User: My starting design is a nanobody against a CdiI C-terminal domain-containing protein from Pectobacteriaceae.

Target: MVNIQDIDTEINIYPIEKIENEDMQDTAYDAWLKMYIELTAKGIKFNAEWGCYISDLKELHKKLTEIKNNDFPTRYLFSPNENMVSLNFEKNGSETYCVEYTLHTDIRSDTYVRGISYIDIPTMESLIIGVKNLIDY

Starting design: EVQLVESGGGLVQPGRSLTLSCAASGFTLSGTFAGWYRQAPGKQRELVAAIFNDNIFYADSVKGRFTISRDNAKNSIYLQMNSLRPEDTALYYCAAIGASDPSKWYWGQGTQVTVSS

How does it sit?

Expert: The structures and binding effects here are all inferred by computation, not measured. Numbering is sequential along each chain, with no antibody scheme.

In the binder's framework, Tyr37 and Leu47 hydrogen-bond to the backbone of target Pro15 and Ile16, while Tyr37, Arg45 and Trp107 lie against target Tyr137. Among the binding loops, CDR1 meets target Tyr14, CDR2 covers the strands bearing Tyr36, Glu38 and Lys45, and CDR3 reaches the target's N-terminus and helical Asn133.

User: Binder Phe57, in CDR2, rests on target Ile16 and Tyr36. Is F57L worth pursuing for binding?

Expert: No, it is predicted to bind worse than the start, our incumbent. No reliable pose emerges, so its contacts are unknown. Leucine may cover this hydrophobic patch less well than a flat ring.

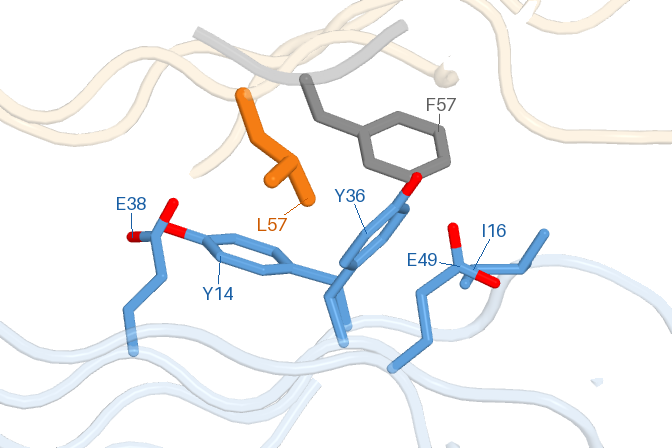
F57L, with the old side chain gray, the new one orange, and target residues including Ile16 and Tyr36 blue. The close-ups each come from a single predicted structure, whose polar contacts are dashed; a bond that most other predictions lack is treated as absent in the text.

User: In CDR3, Ser103 has a backbone hydrogen bond with target Asn133. Does S103R lose or gain affinity?

Expert: Neither, by prediction. Arginine leans on target Ser126 and the bond disappears, perhaps an even trade.

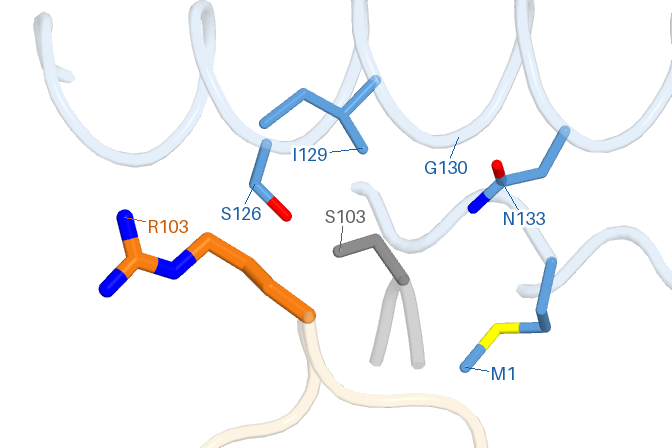
S103R with target Ser126, Ile129 and Asn133.

User: CDR2's Asp54 forms a salt bridge with target Lys45. Is the target bound less tightly after D54E?

Expert: No, about equally tightly in the model. Glutamate keeps the charge and the bridge, and its extra length apparently adds little.

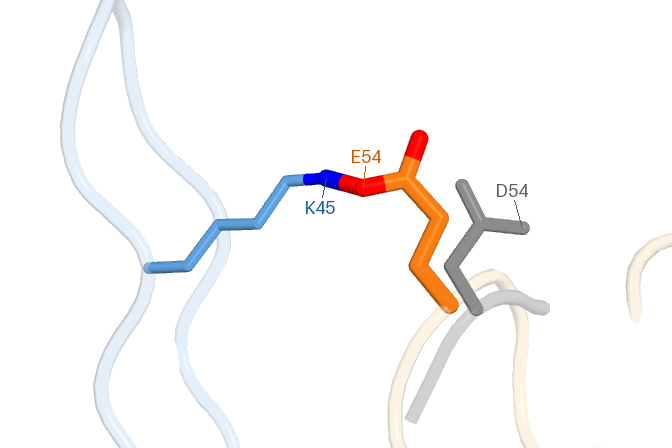
D54E with target Lys45.

User: Phe52, also in CDR2, touches target Asn12 and Glu38. Is F52K worth pursuing?

Expert: Not for binding, which is predicted to stay level. Lysine forms a salt bridge with target Glu10, which may just offset losing the ring's packing.

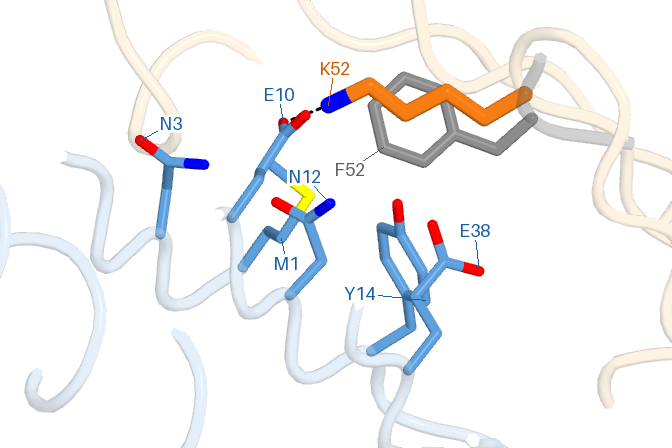
F52K with target Glu10, Asn12 and Glu38.

User: CDR2's Ala50 has no consistent contact with the target. Does A50Q gain or lose affinity?

Expert: It loses a great deal of predicted affinity, and the binder cannot be placed with confidence. There may be no room for glutamine: a residue without contacts does not necessarily have free space around it.

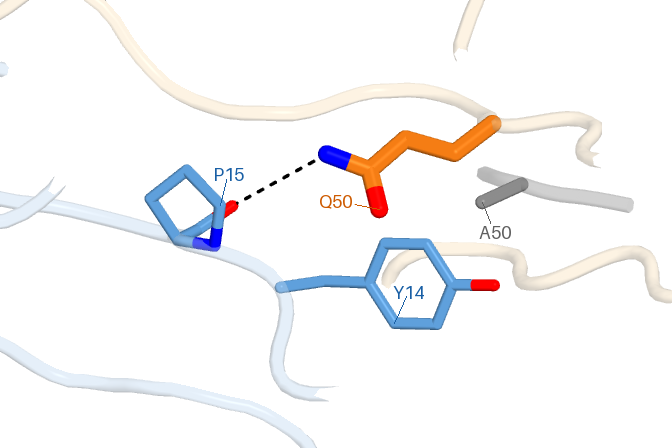
A50Q with target Tyr14 and Pro15.

User: Ile97, in CDR3, lies against target Met1. Does I97R loosen binding?

Expert: Yes, weaker binding is predicted. The pose is too uncertain to read, but a long, charged side chain is plausibly a poor partner for nonpolar methionine.

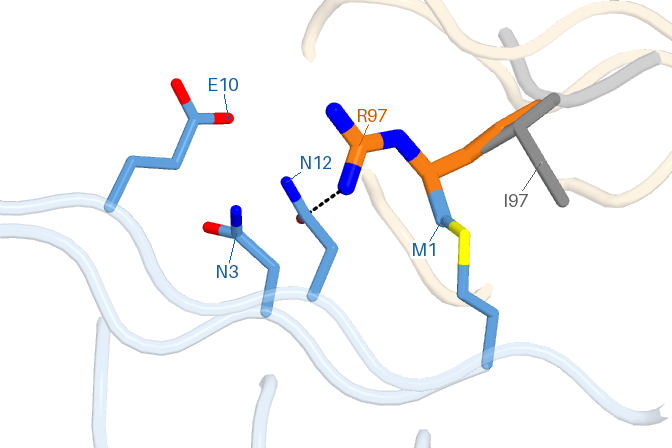
I97R with target Met1, Asn3 and Glu10.

User: Back to binder Phe57, on target Ile16 and Tyr36. Is F57Y worth pursuing?

Expert: Yes, it is predicted to bind better and becomes the incumbent. Tyrosine touches the same partners. Taken with the leucine result, this suggests the ring matters, though the contacts do not explain why the hydroxyl helps.

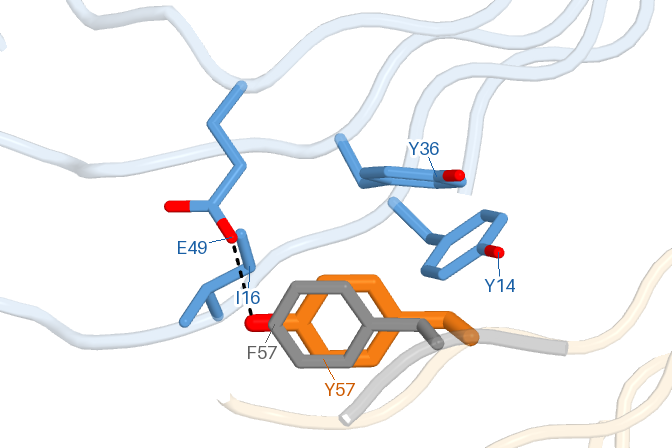
F57Y with target Ile16, Tyr36 and Glu49.

User: CDR2's Asn55 touches and hydrogen-bonds to target Glu38. Does N55Q lose or gain affinity against the new incumbent?

Expert: It loses predicted affinity. Glutamine still touches Glu38 but bonds to target Asn47 instead. Binder Phe33 and Phe52 leave target Met1, while Trp105 gains it. The longer amide may fit less well here.

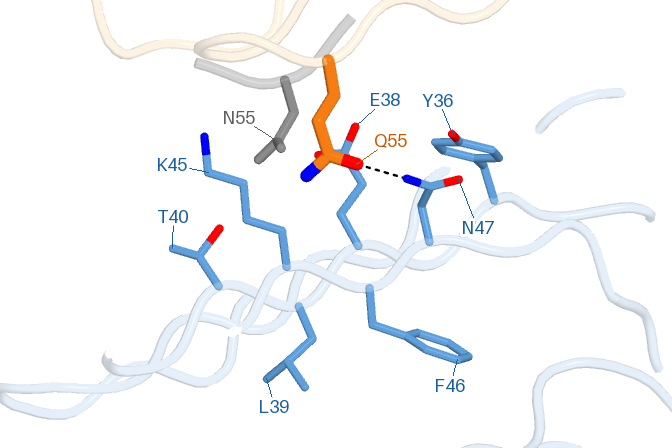
N55Q with target Glu38 and Asn47.

User: In the incumbent, CDR3's Trp105 rests on target Pro15. Is the target held less tightly after W105Y?

Expert: Yes, far less tightly in the model. Tyrosine meets target Met1 instead of Pro15, and the binder shifts, gaining some contacts but losing those of its Phe33 and Phe52 with Met1. The broad tryptophan ring may help hold the pose.

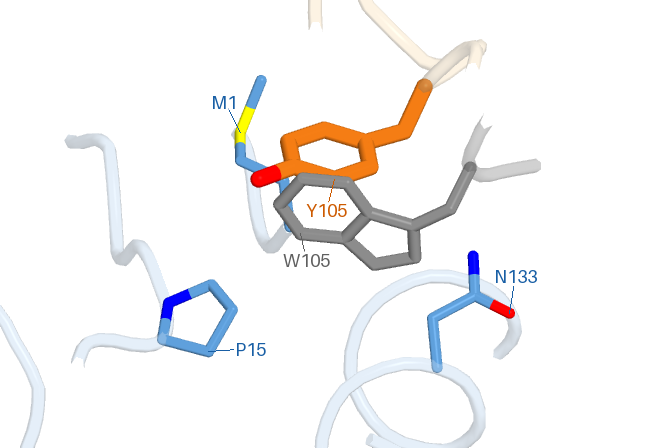
W105Y with target Met1, Pro15 and Asn133.

User: Is W105F, replacing that same tryptophan on target Pro15, worth pursuing?

Expert: No, it is expected to bind worse. Phenylalanine keeps the Pro15 contact, though binder Phe52 loses target Met1. Both smaller rings fall short, suggesting that tryptophan's size matters.

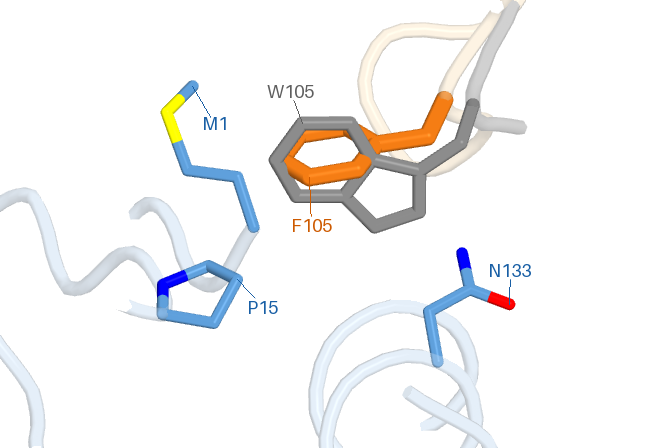
W105F with target Met1, Pro15 and Asn133.

User: Binder Asp54 has no stable partner in the incumbent. Does affinity rise or fall with D54I?

Expert: Predicted affinity rises greatly, making D54I+F57Y the incumbent. Isoleucine nestles against target Glu38, Lys45 and Phe46. The binder repositions, and its Asn53 and Ile54 gain backbone hydrogen bonds with Glu38. Removing a negative charge near that glutamate while adding packing surface probably lets the loop settle.

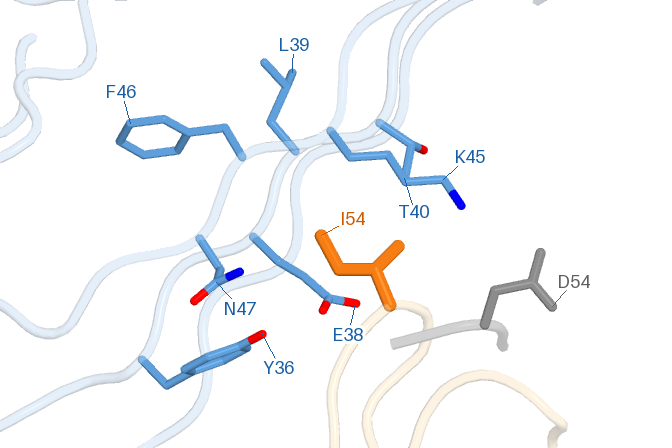
D54I with target Glu38, Lys45 and Phe46.

User: Binder Phe52 now lies on target Tyr14 and Tyr36. Is binding weaker after F52T?

Expert: No, it is predicted to be tighter, and the mutation joins the incumbent. Threonine touches target Tyr14 and hydrogen-bonds to Glu38, although the backbone bonds from binder Asn53 and Ile54 to Glu38 disappear. Binder Thr32, Phe33 and Leu47 gain contacts with target Asn3, Met1 and Tyr14, respectively. A small hydrogen-bond donor may suit the glutamate and let neighbors draw closer.

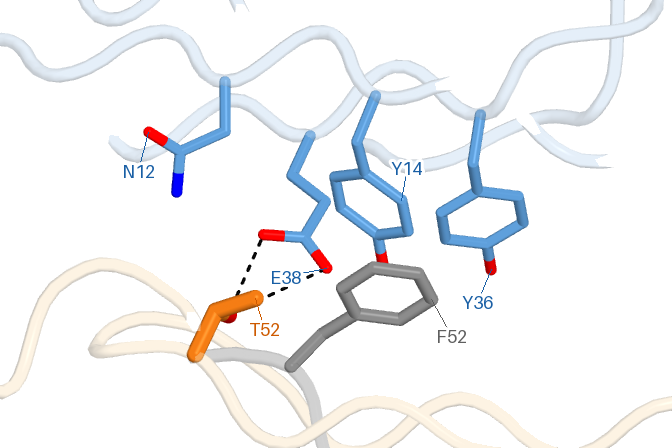
F52T with target Tyr14, Tyr36 and Glu38.

User: Binder Ile54 now touches target Glu10, Glu38, Leu39 and Thr40, with a backbone hydrogen bond to Lys45. Is I54T worth pursuing?

Expert: Not for binding; the prediction is about the same, so isoleucine stays. Threonine keeps the Glu10 and Thr40 contacts and the backbone bond, and hydrogen-bonds to Glu38. Both residues are uncharged and branch near the backbone, which may matter more than hydrophobicity.

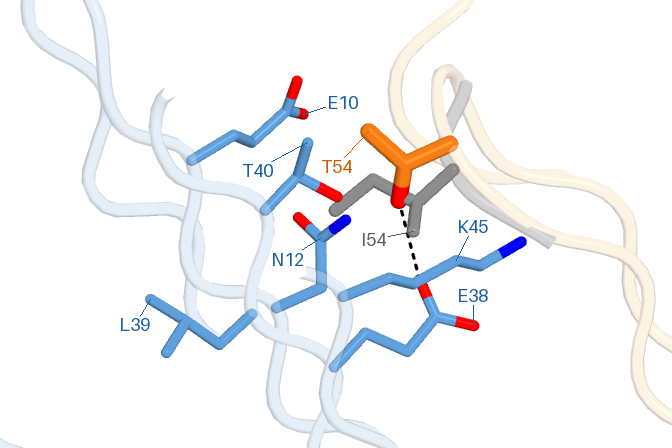
I54T with target Glu10, Glu38, Thr40 and Lys45.

User: CDR3's Pro102 only grazes target Ser126. Does P102S gain or lose affinity?

Expert: Neither gain nor loss is predicted. Serine hydrogen-bonds to Ser126, but such a bond may merely replace one with water.

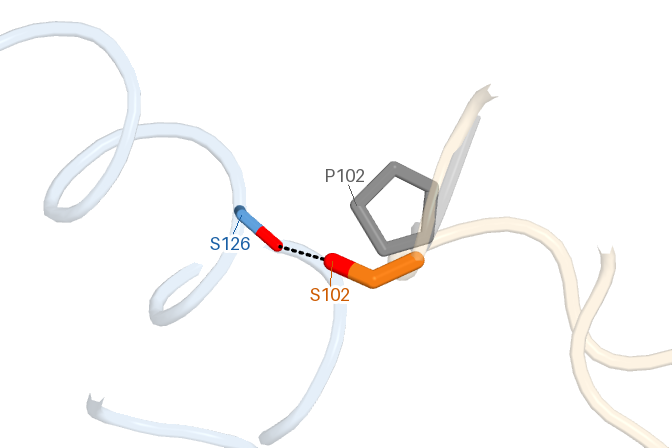
P102S with target Ser126.

User: Binder Ser103 now sits against target Ile129. Is the target bound less tightly after S103G?

Expert: No, about as tightly in the model. Glycine exchanges that contact for a backbone hydrogen bond with target Asn133. Since arginine is also neutral in effect, this side chain seems to matter little.

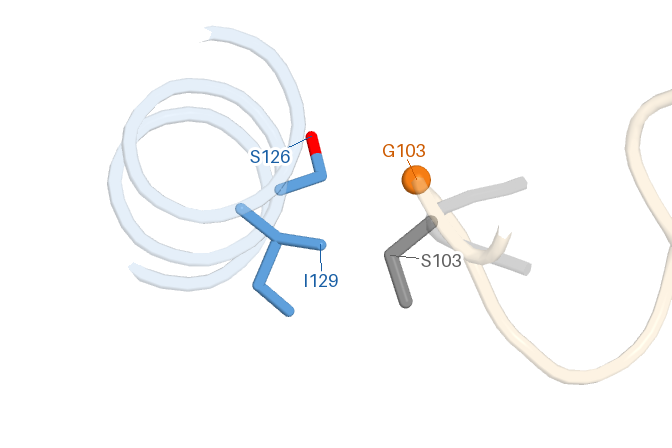
S103G with target Ser126 and Ile129.

User: Thr32, in CDR1, touches target Met1 and Asn3. Is T32K worth pursuing?

Expert: Not for binding, which is computed to be essentially unchanged. Lysine hydrogen-bonds to target Gln5 and forms a salt bridge with Glu10, while binder Ile97 loses target Met1. The polar gains may only balance the lost packing.

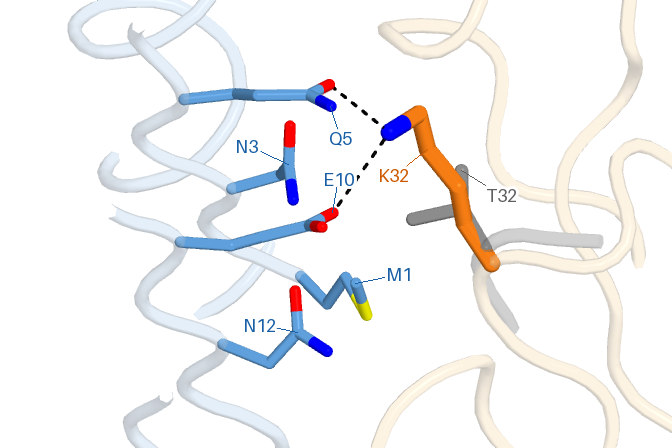
T32K with target Met1, Asn3, Gln5 and Glu10.

User: Which design comes out best?

Expert: F52T+D54I+F57Y, which is predicted to bind far better than the start and has a confidently modelled interface.

Final design: EVQLVESGGGLVQPGRSLTLSCAASGFTLSGTFAGWYRQAPGKQRELVAAITNINIYYADSVKGRFTISRDNAKNSIYLQMNSLRPEDTALYYCAAIGASDPSKWYWGQGTQVTVSS

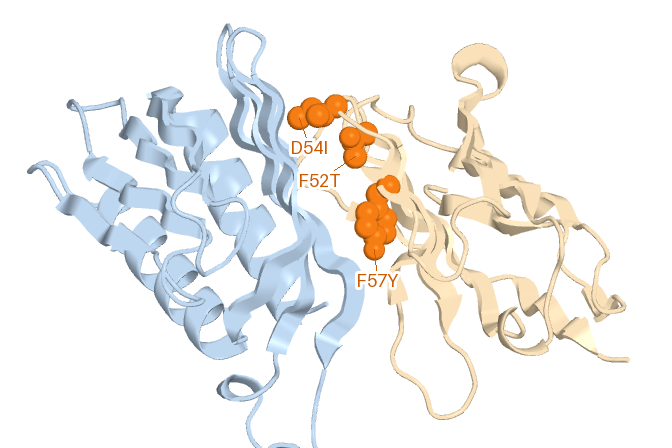
The whole final complex, with the target pale blue, the binder pale orange and the side chains that differ from the start as orange spheres.

User: What does this target want from a binder?

Expert: The predictions favor a CDR2 fitted to the target's strands. That means a small hydrogen-bond donor, threonine, at binder position 52 facing target Glu38, uncharged and branched isoleucine or threonine at 54, and tyrosine at 57 over target Ile16 and Tyr36.

They also favor keeping binder Ala50 small beside target Tyr14, Ile97 nonpolar against target Met1, and Trp105 on target Pro15, with asparagine over glutamine at 55. Framework Tyr37, Arg45, Leu47 and Trp107 hold target Pro15, Ile16 and Tyr137, although no mutation tests them.

The changes to avoid are extra bulk at binder position 50, arginine at 97, a smaller ring at 105 and loss of the ring at 57. An acid at 54 is better replaced, and new salt bridges to target Glu10 bring no predicted gain where they come at the cost of packing.